Scientist: How does a nanobody grip a surface where small alanines and greasy leucines lie among glutamines that need hydrogen-bond partners? The target is 2-amino-4-hydroxy-6-hydroxymethyldihydropteridine pyrophosphokinase from Betaproteobacteria.

Target sequence: MPAHLNTAWIGLGANLPSEAGHPADTLRAALQQLGTLPGITLQAASGLYDSAPVDSSGPWYCNQVVRAGTSLDAPALLAALQGIEQAFGRQRPYRNAPRTLDLDVLLFNDEVRTDTQLTLPHPRLHERLFVLMPLAEIDAALPVPGLGTVAALLERLQATAHGQDCRRMAG

Starting nanobody, numbered sequentially: QVQLQESGGGLVQAGGSLRLSCKASGITISNFLMTWYRQAPGKERELVALIFGDITAGTVDSVKGRFTISRDNVQNTVYLEMNNLKPEDTAVYYCNAYDFITLEDYWGQGTQVTVSS

Structure prediction before any mutation:
Amino acid sequence: MPAHLNTAWIGLGANLPSEAGHPADTLRAALQQLGTLPGITLQAASGLYDSAPVDSSGPWYCNQVVRAGTSLDAPALLAALQGIEQAFGRQRPYRNAPRTLDLDVLLFNDEVRTDTQLTLPHPRLHERLFVLMPLAEIDAALPVPGLGTVAALLERLQATAHGQDCRRMAG
Amino acid sequence: QVQLQESGGGLVQAGGSLRLSCKASGITISNFLMTWYRQAPGKERELVALIFGDITAGTVDSVKGRFTISRDNVQNTVYLEMNNLKPEDTAVYYCNAYDFITLEDYWGQGTQVTVSS
Repeated sequence: MPAHLNTAWIGLGANLPSEAGHPADTLRAALQQLGTLPGITLQAASGLYDSAPVDSSGPWYCNQVVRAGTSLDAPALLAALQGIEQAFGRQRPYRNAPRTLDLDVLLFNDEVRTDTQLTLPHPRLHERLFVLMPLAEIDAALPVPGLGTVAALLERLQATAHGQDCRRMAG
Repeated sequence: QVQLQESGGGLVQAGGSLRLSCKASGITISNFLMTWYRQAPGKERELVALIFGDITAGTVDSVKGRFTISRDNVQNTVYLEMNNLKPEDTAVYYCNAYDFITLEDYWGQGTQVTVSS
């Protein structure tokens, strides 16, 4: 019998091509790797979302949120995610190279963590449509410690997020 | 040829401590997800702890607060420090190295830990 099963919400983002193909293909490949890791079981996945870049000269981002069950604690989960990220980036010199894939721990159970290596809830979660929209697709009623439900956060952000353009991709 | 060699197991009384080592050759451990597993007689092998990079490390909940994984990249060695050991921690402990690029892993031969009540 498993000793404990944690629930984690993981944000996935990509805006550059990779060896897997276009950003949507990159997310699909990353999700496959995540699902093969020990101690991780994918439970739900949002659709894919397009979001506009911060500057108008870059490609649009492809974003997704998944819910996973895991026997890992939050730092162990982060270690696994960082390994997947590095595989897609091949440990490029960070100096001027953007990352091909971003994987973030958004929430882990109801944990609150304030250390700089792993802050939970993710500090930008409530500020980003490309996080809240896919998160609400899978868990709108989920309480976010100190911030309210995902649904309430999304409604509040939509009322004020004039500069964010985020839409669910067809398919 | 990749080899992982565990050491540091033994017999210890409940409440005691042990430090396991996994020395690697043929790979550079900083490029791999390094994991400790354990298998009690008649049980399935289960995950215990993992580390990637210098500071990103963690455990499963059942050993949280009692076990710590760490590594020394100069010695190419991963450690599992086990404190407040309980009889249910009795198992063969295995070191594993997983390559995110090739999707292959490598296993050590294991080291026995026995915790008496």

Colleague: The site is largely helical, with flanking loops, and the binder must cover its nonpolar patches without stranding polar groups. All structures and outcomes here are computed predictions, not measurements.

Scientist: What does F52→N do in the binder's CDR2?

Colleague: It underperforms the starting design in silico by a wide margin. F52 lies across target A79, Q82, G83 and Q86, and with asparagine no reliable pose emerges. Losing that broad cover is a plausible cause.

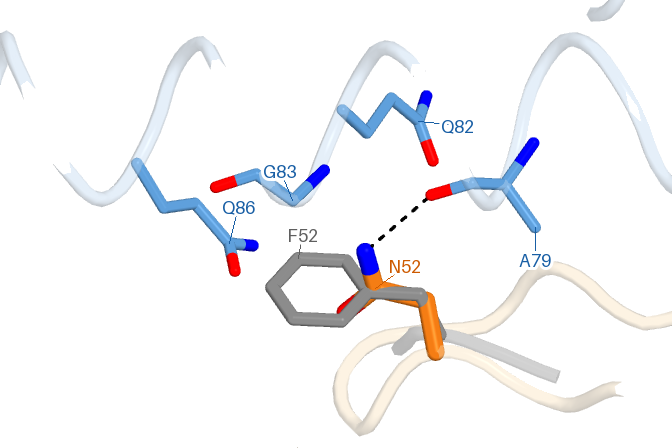
F52→N beside target A79, Q82, G83 and Q86, with old side chains gray, new ones orange and target residues blue. In every panel, a dashed line is a polar contact in that particular model; the text counts only contacts that most of the models share.

Scientist: And N31→D in CDR1, I55→H in CDR2 and Y98→R in CDR3, together?

Colleague: This variant outperforms the start in silico and becomes the running best, carrying all three forward. D31 newly brushes target Q86, H55 touches target Q117 more lightly than isoleucine does, and R98 grazes target T36 and L37 where tyrosine rests against L37. Binder F100 loses a backbone hydrogen bond to target Q33. These contacts don't explain the gain, and no single change can take credit.

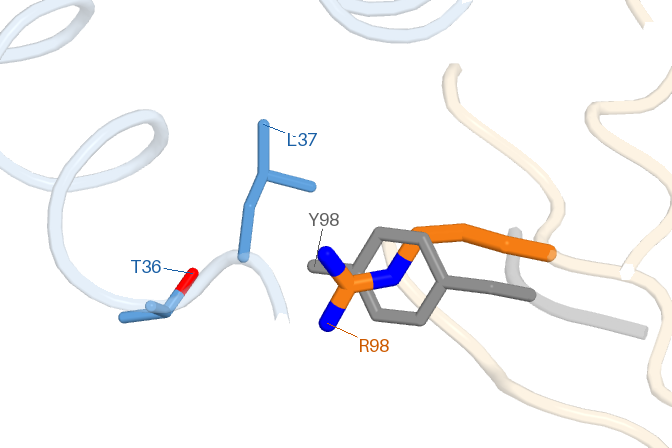
Y98→R beside target T36 and L37.

Scientist: What about I29→F in CDR1, with H55→N and CDR3's F100→L?

Colleague: That heavily underperforms the running best in silico, with no dependable pose. I29 has no stable target contact and H55 only skims target Q117, while F100 covers target G83 and I84. Leucine may cover that patch less well, but the effects are entangled.

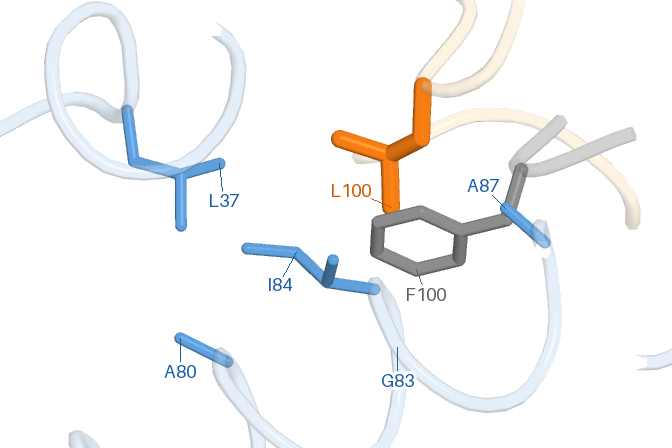
F100→L beside target L37, A80, G83, I84 and A87.

Scientist: Suppose CDR2 takes L50→F and T56→R.

Colleague: The pair underperforms in silico. F50 keeps target L72 and A79 but trades A76 for A80. R56 retains threonine's hydrogen bond to target Q82, yet gives up L78, A79 and Q117. The pose shifts, bringing both binder K64, which forms a salt bridge, and the like-charged binder D61 near target D73. The larger side chains may fit the original seat poorly.

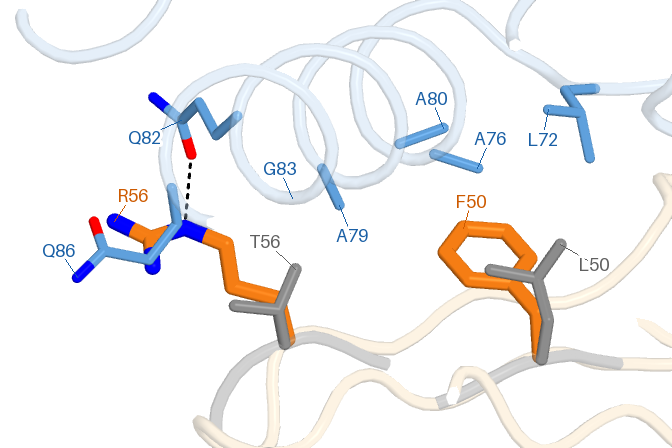
T56→R and L50→F near target L72, A76, A79 and Q82, with the old binder laid onto the new pose.

Scientist: How do D31→L and CDR2's A57→V fare?

Colleague: In silico, they underperform by a large margin. Position 31 loses its light touch on target Q86, and position 57 its touch on P75 and A76. Binder R98 gains a hydrogen bond to target T36, but binder F52 loses its packing on target A79, and T56 on L78 and Q82. Added bulk may unsettle CDR2.

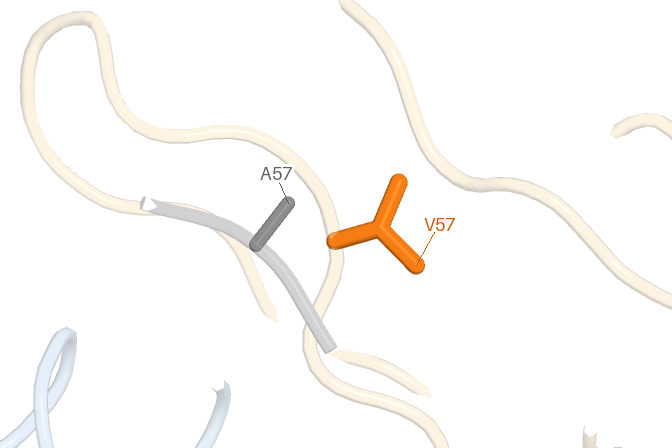
A57→V, with no target residue close enough to draw.

Scientist: And D54→Q alone, in CDR2?

Colleague: It underperforms the running best in silico. Neither side chain holds a lasting contact with the target, so the contacts offer no explanation.

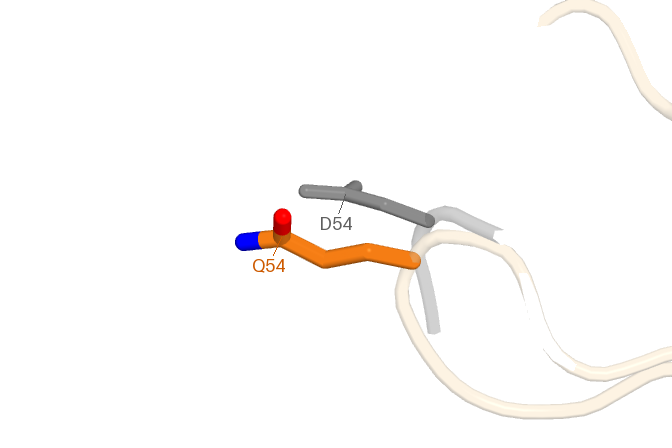
D54→Q, with no target residue within drawing range.

Scientist: What comes of F52→V with A57→S?

Colleague: This variant greatly underperforms in silico. Valine keeps target A79 and G83 but misses Q82 and Q86, while serine skims target P75 and A76 as alanine does. Binder R98 gains a hydrogen bond to target T36, and binder T59 loses one to target D73. Reduced cover around Q82 may contribute.

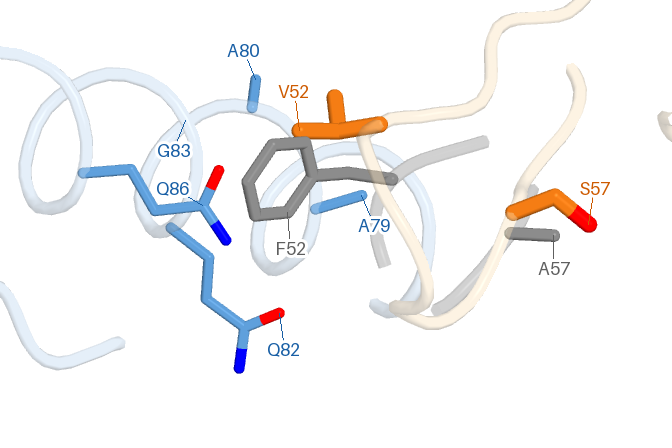
F52→V and A57→S, with target A79, A80, Q82, G83 and Q86.

Scientist: What about G58→Y, also in CDR2?

Colleague: It underperforms sharply in silico. G58 sits just against target D73, P75 and A76, and the tyrosine variant finds no convincing pose. Probably there is no room for a ring, or the loop needs glycine's backbone freedom.

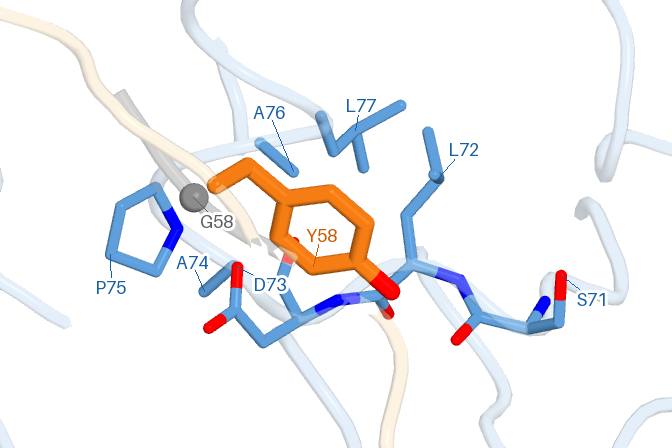
G58→Y near target D73, P75 and A76, with the variant laid onto the earlier design's pose.

Scientist: And its neighbour, T59→A?

Colleague: Alanine underperforms threonine in silico. The backbone hydrogen bonds to target D73 survive, so the contacts don't account for it. Threonine's branched side chain might help keep this stretch extended.

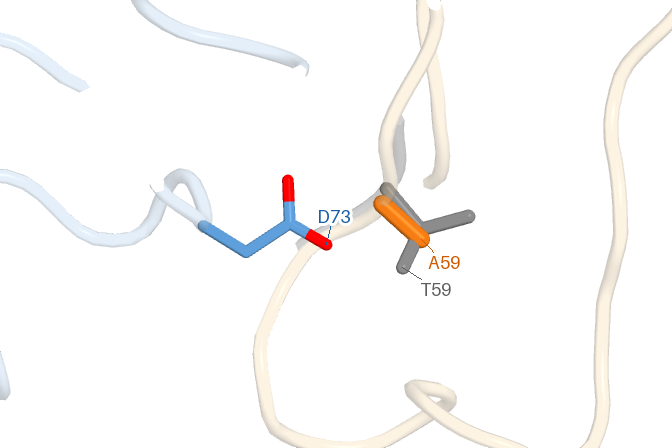
T59→A beside target D73.

Scientist: Take I29→L and S30→D in CDR1, plus H55→N.

Colleague: Together they underperform severely in silico, and the complex has no trustworthy pose. Neither I29 nor S30 steadily touches the target, and H55 only grazes target Q117, so lost contacts explain little.

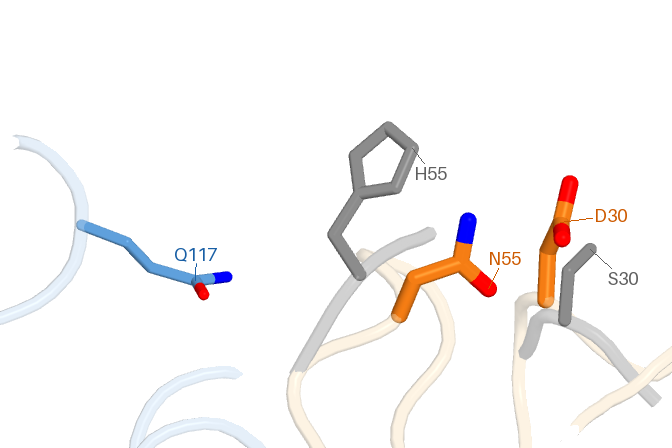
H55→N and S30→D, with target Q117 and the variant laid onto the earlier design's pose.

Scientist: What does H55→N do by itself?

Colleague: Alone, it also greatly underperforms in silico, again without a reliable pose. It could therefore account for both earlier variants containing it, leaving their other changes unjudged. Isoleucine and histidine both support a pose, so asparagine may alter the loop's shape; the faint contact with target Q117 seems insufficient as an explanation.

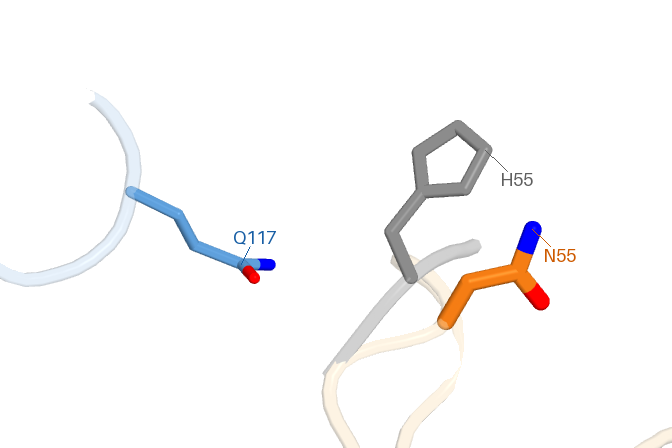
H55→N beside target Q117, with the variant laid onto the earlier design's pose.

Scientist: How about CDR1's L33→I with T56→S?

Colleague: They underperform in silico by a long way, leaving the pose unresolved. L33 brushes target A79, while T56 nestles against target L78, A79 and Q82 and hydrogen-bonds to Q82 and Q117. Serine keeps the hydroxyl but lacks the methyl, which may matter for packing, though I33 could be responsible.

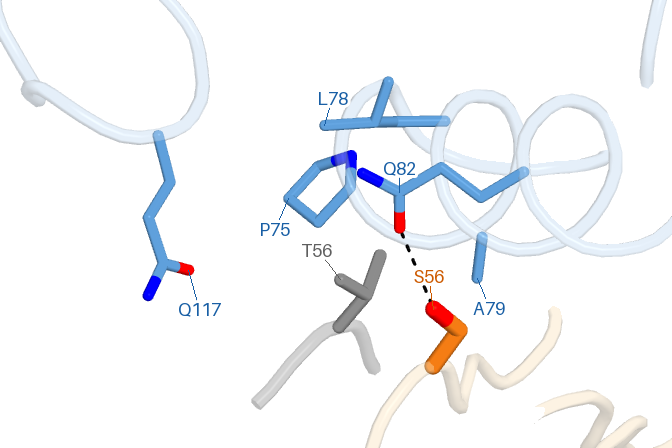
T56→S beside target P75, L78, A79, Q82 and Q117.

Scientist: And F52→L with H55→Q?

Colleague: In silico this pair heavily underperforms, with no settled pose. It replaces both the ring spanning target A79, Q82, G83 and Q86 and the histidine near target Q117. Leucine may not reproduce that flat cover, but either change could be the cause.

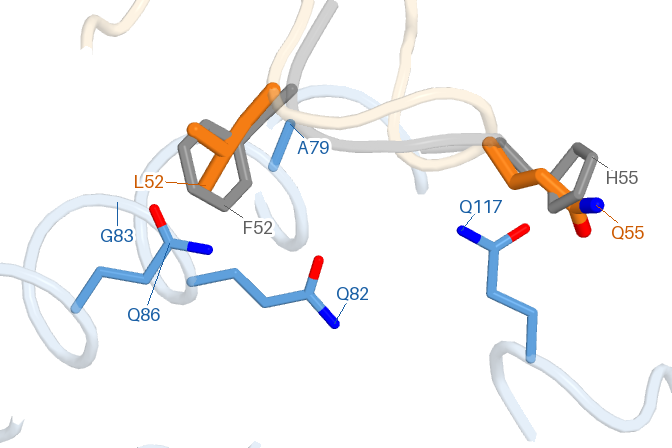
F52→L and H55→Q, with target A79, Q82, G83, Q86 and Q117.

Scientist: What happens when F52→N and D54→Q are combined?

Colleague: The combination outperforms the running best in silico, and both changes carry forward. N52 gives up the ring's contacts with target G83 and Q86, but packs against A79 and hydrogen-bonds to its backbone and to Q82. Q54 now leans on target Q82, which aspartate does not steadily reach, and binder L33 settles against target A80. Each change loses ground alone, so the amides may cooperate around Q82. However, the lone F52→N variant also lacks D31, H55 and R98, which could matter.

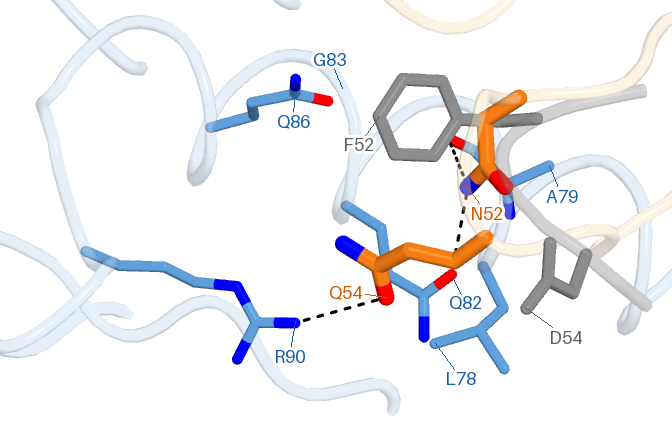
F52→N and D54→Q beside target L78, A79, Q82, G83, Q86 and R90.

Scientist: From there, what about N52→E, A57→P and CDR3's I101→L?

Colleague: That variant steeply underperforms the new running best in silico and yields no credible pose. Glutamate cannot donate N52's hydrogen bond to the target A79 backbone. Proline may constrain the loop near target P75, A76 and A79, and leucine reshapes the side chain resting on target A87. Any could contribute.

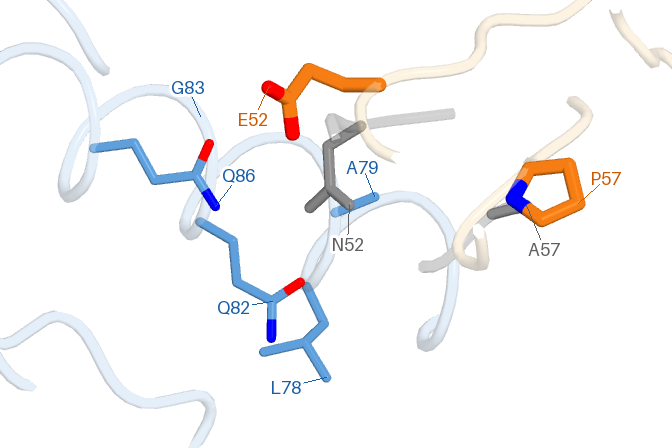
N52→E and A57→P, with target L78, A79, Q82, G83 and Q86.

Scientist: And D99→L, in CDR3?

Colleague: It outperforms in silico and is kept in the running best. Neither residue steadily contacts the target. Nearby, binder I101 gains a backbone hydrogen bond to target Q33 and packing against F88, while binder L33 and L103 lose their packing on target A80 and Q33, respectively. The benefit looks indirect, perhaps through repositioning CDR3.

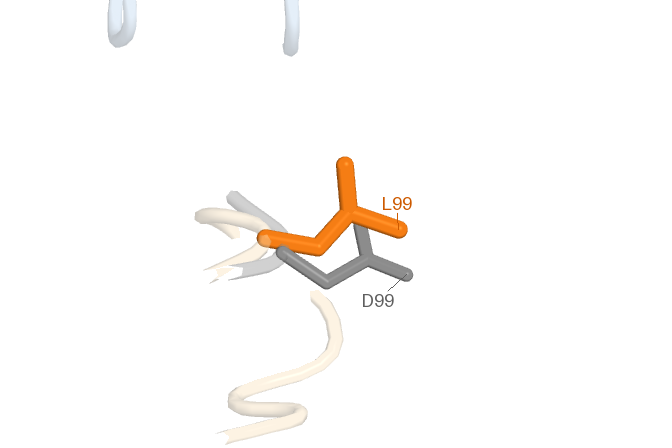
D99→L, with no target residue near enough to show.

Scientist: What does Q54→E do?

Colleague: Glutamate underperforms in silico. Glutamine rests against target Q82, whereas its charged counterpart hardly reaches it. They are similar in size, so beside N52 a neutral amide seems to suit this spot better than an acid.

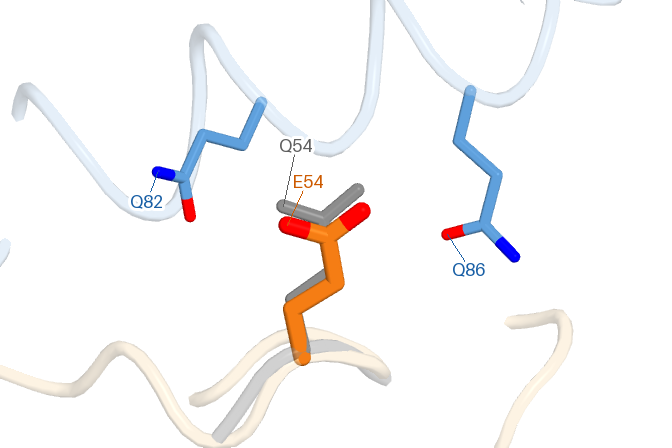
Q54→E beside target Q82 and Q86.

Scientist: And L50→M with R98→T?

Colleague: Those changes underperform the running best in silico. Methionine keeps target L72 and A76 but loses A79. R98 by now hydrogen-bonds to target T36, including its backbone, and the shorter threonine makes no steady contact. Binder D61 also loses its backbone bond to target S71, and binder F100 its packing on target Q33. Both changes shed contacts, so neither can be singled out.

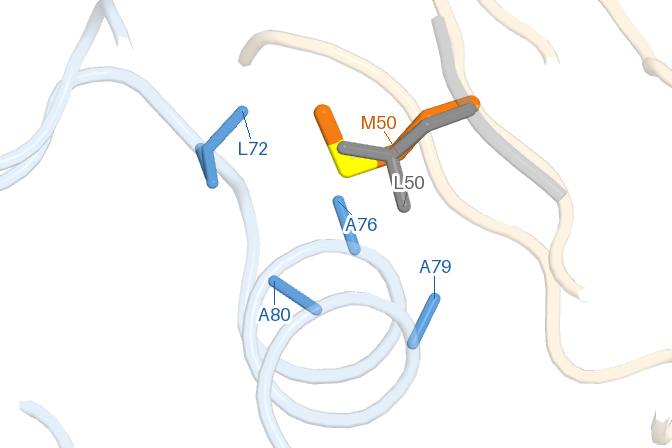
L50→M beside target L72, A76, A79 and A80.

Scientist: Which design comes out best overall?

Colleague: The one carrying N31→D, F52→N, D54→Q, I55→H, Y98→R and D99→L. It far outperforms the start in silico, with a confidently predicted interface.

Its sequence: QVQLQESGGGLVQAGGSLRLSCKASGITISDFLMTWYRQAPGKERELVALINGQHTAGTVDSVKGRFTISRDNVQNTVYLEMNNLKPEDTAVYYCNARLFITLEDYWGQGTQVTVSS

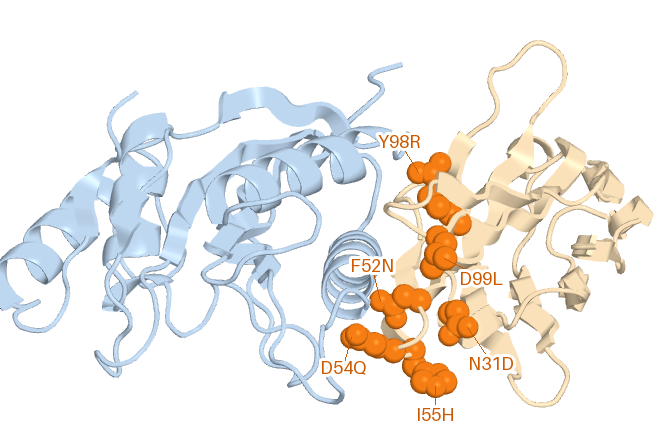
The whole final complex, with the target pale blue, the binder pale orange and side chains that differ from the start as orange spheres.

Scientist: So what does this target want from a binder?

Colleague: The predictions favor a closely fitted CDR2 over target A76, L78, A79 and Q82. That means leucine at binder position 50, threonine at 56, and neutral amides at 52 and 54 together. Without Q54, phenylalanine is the best-supported choice at 52.

They also favor a CDR3 with aromatic F100 over target Q33, L37, G83 and I84, aliphatic I101 against A87 and F88, a long hydrogen-bond donor at 98 reaching T36, and leucine over aspartate at 99. Binder T59 and D61 pair their backbones with target D73 and S71, while framework Y37 and L47 cover target P38, and L47 also L72. Many of these residues are never varied alone, so their support comes mainly from the modelled contacts.

The changes to avoid are tyrosine at 58, asparagine at 55, alanine at 59 and, once N52 is present, glutamate at 54. Extra bulk at 50, 56 or 57 is suspect too, although it appears only in combinations. Neighbouring changes are best judged together, since two that underperform separately can be favored as a pair.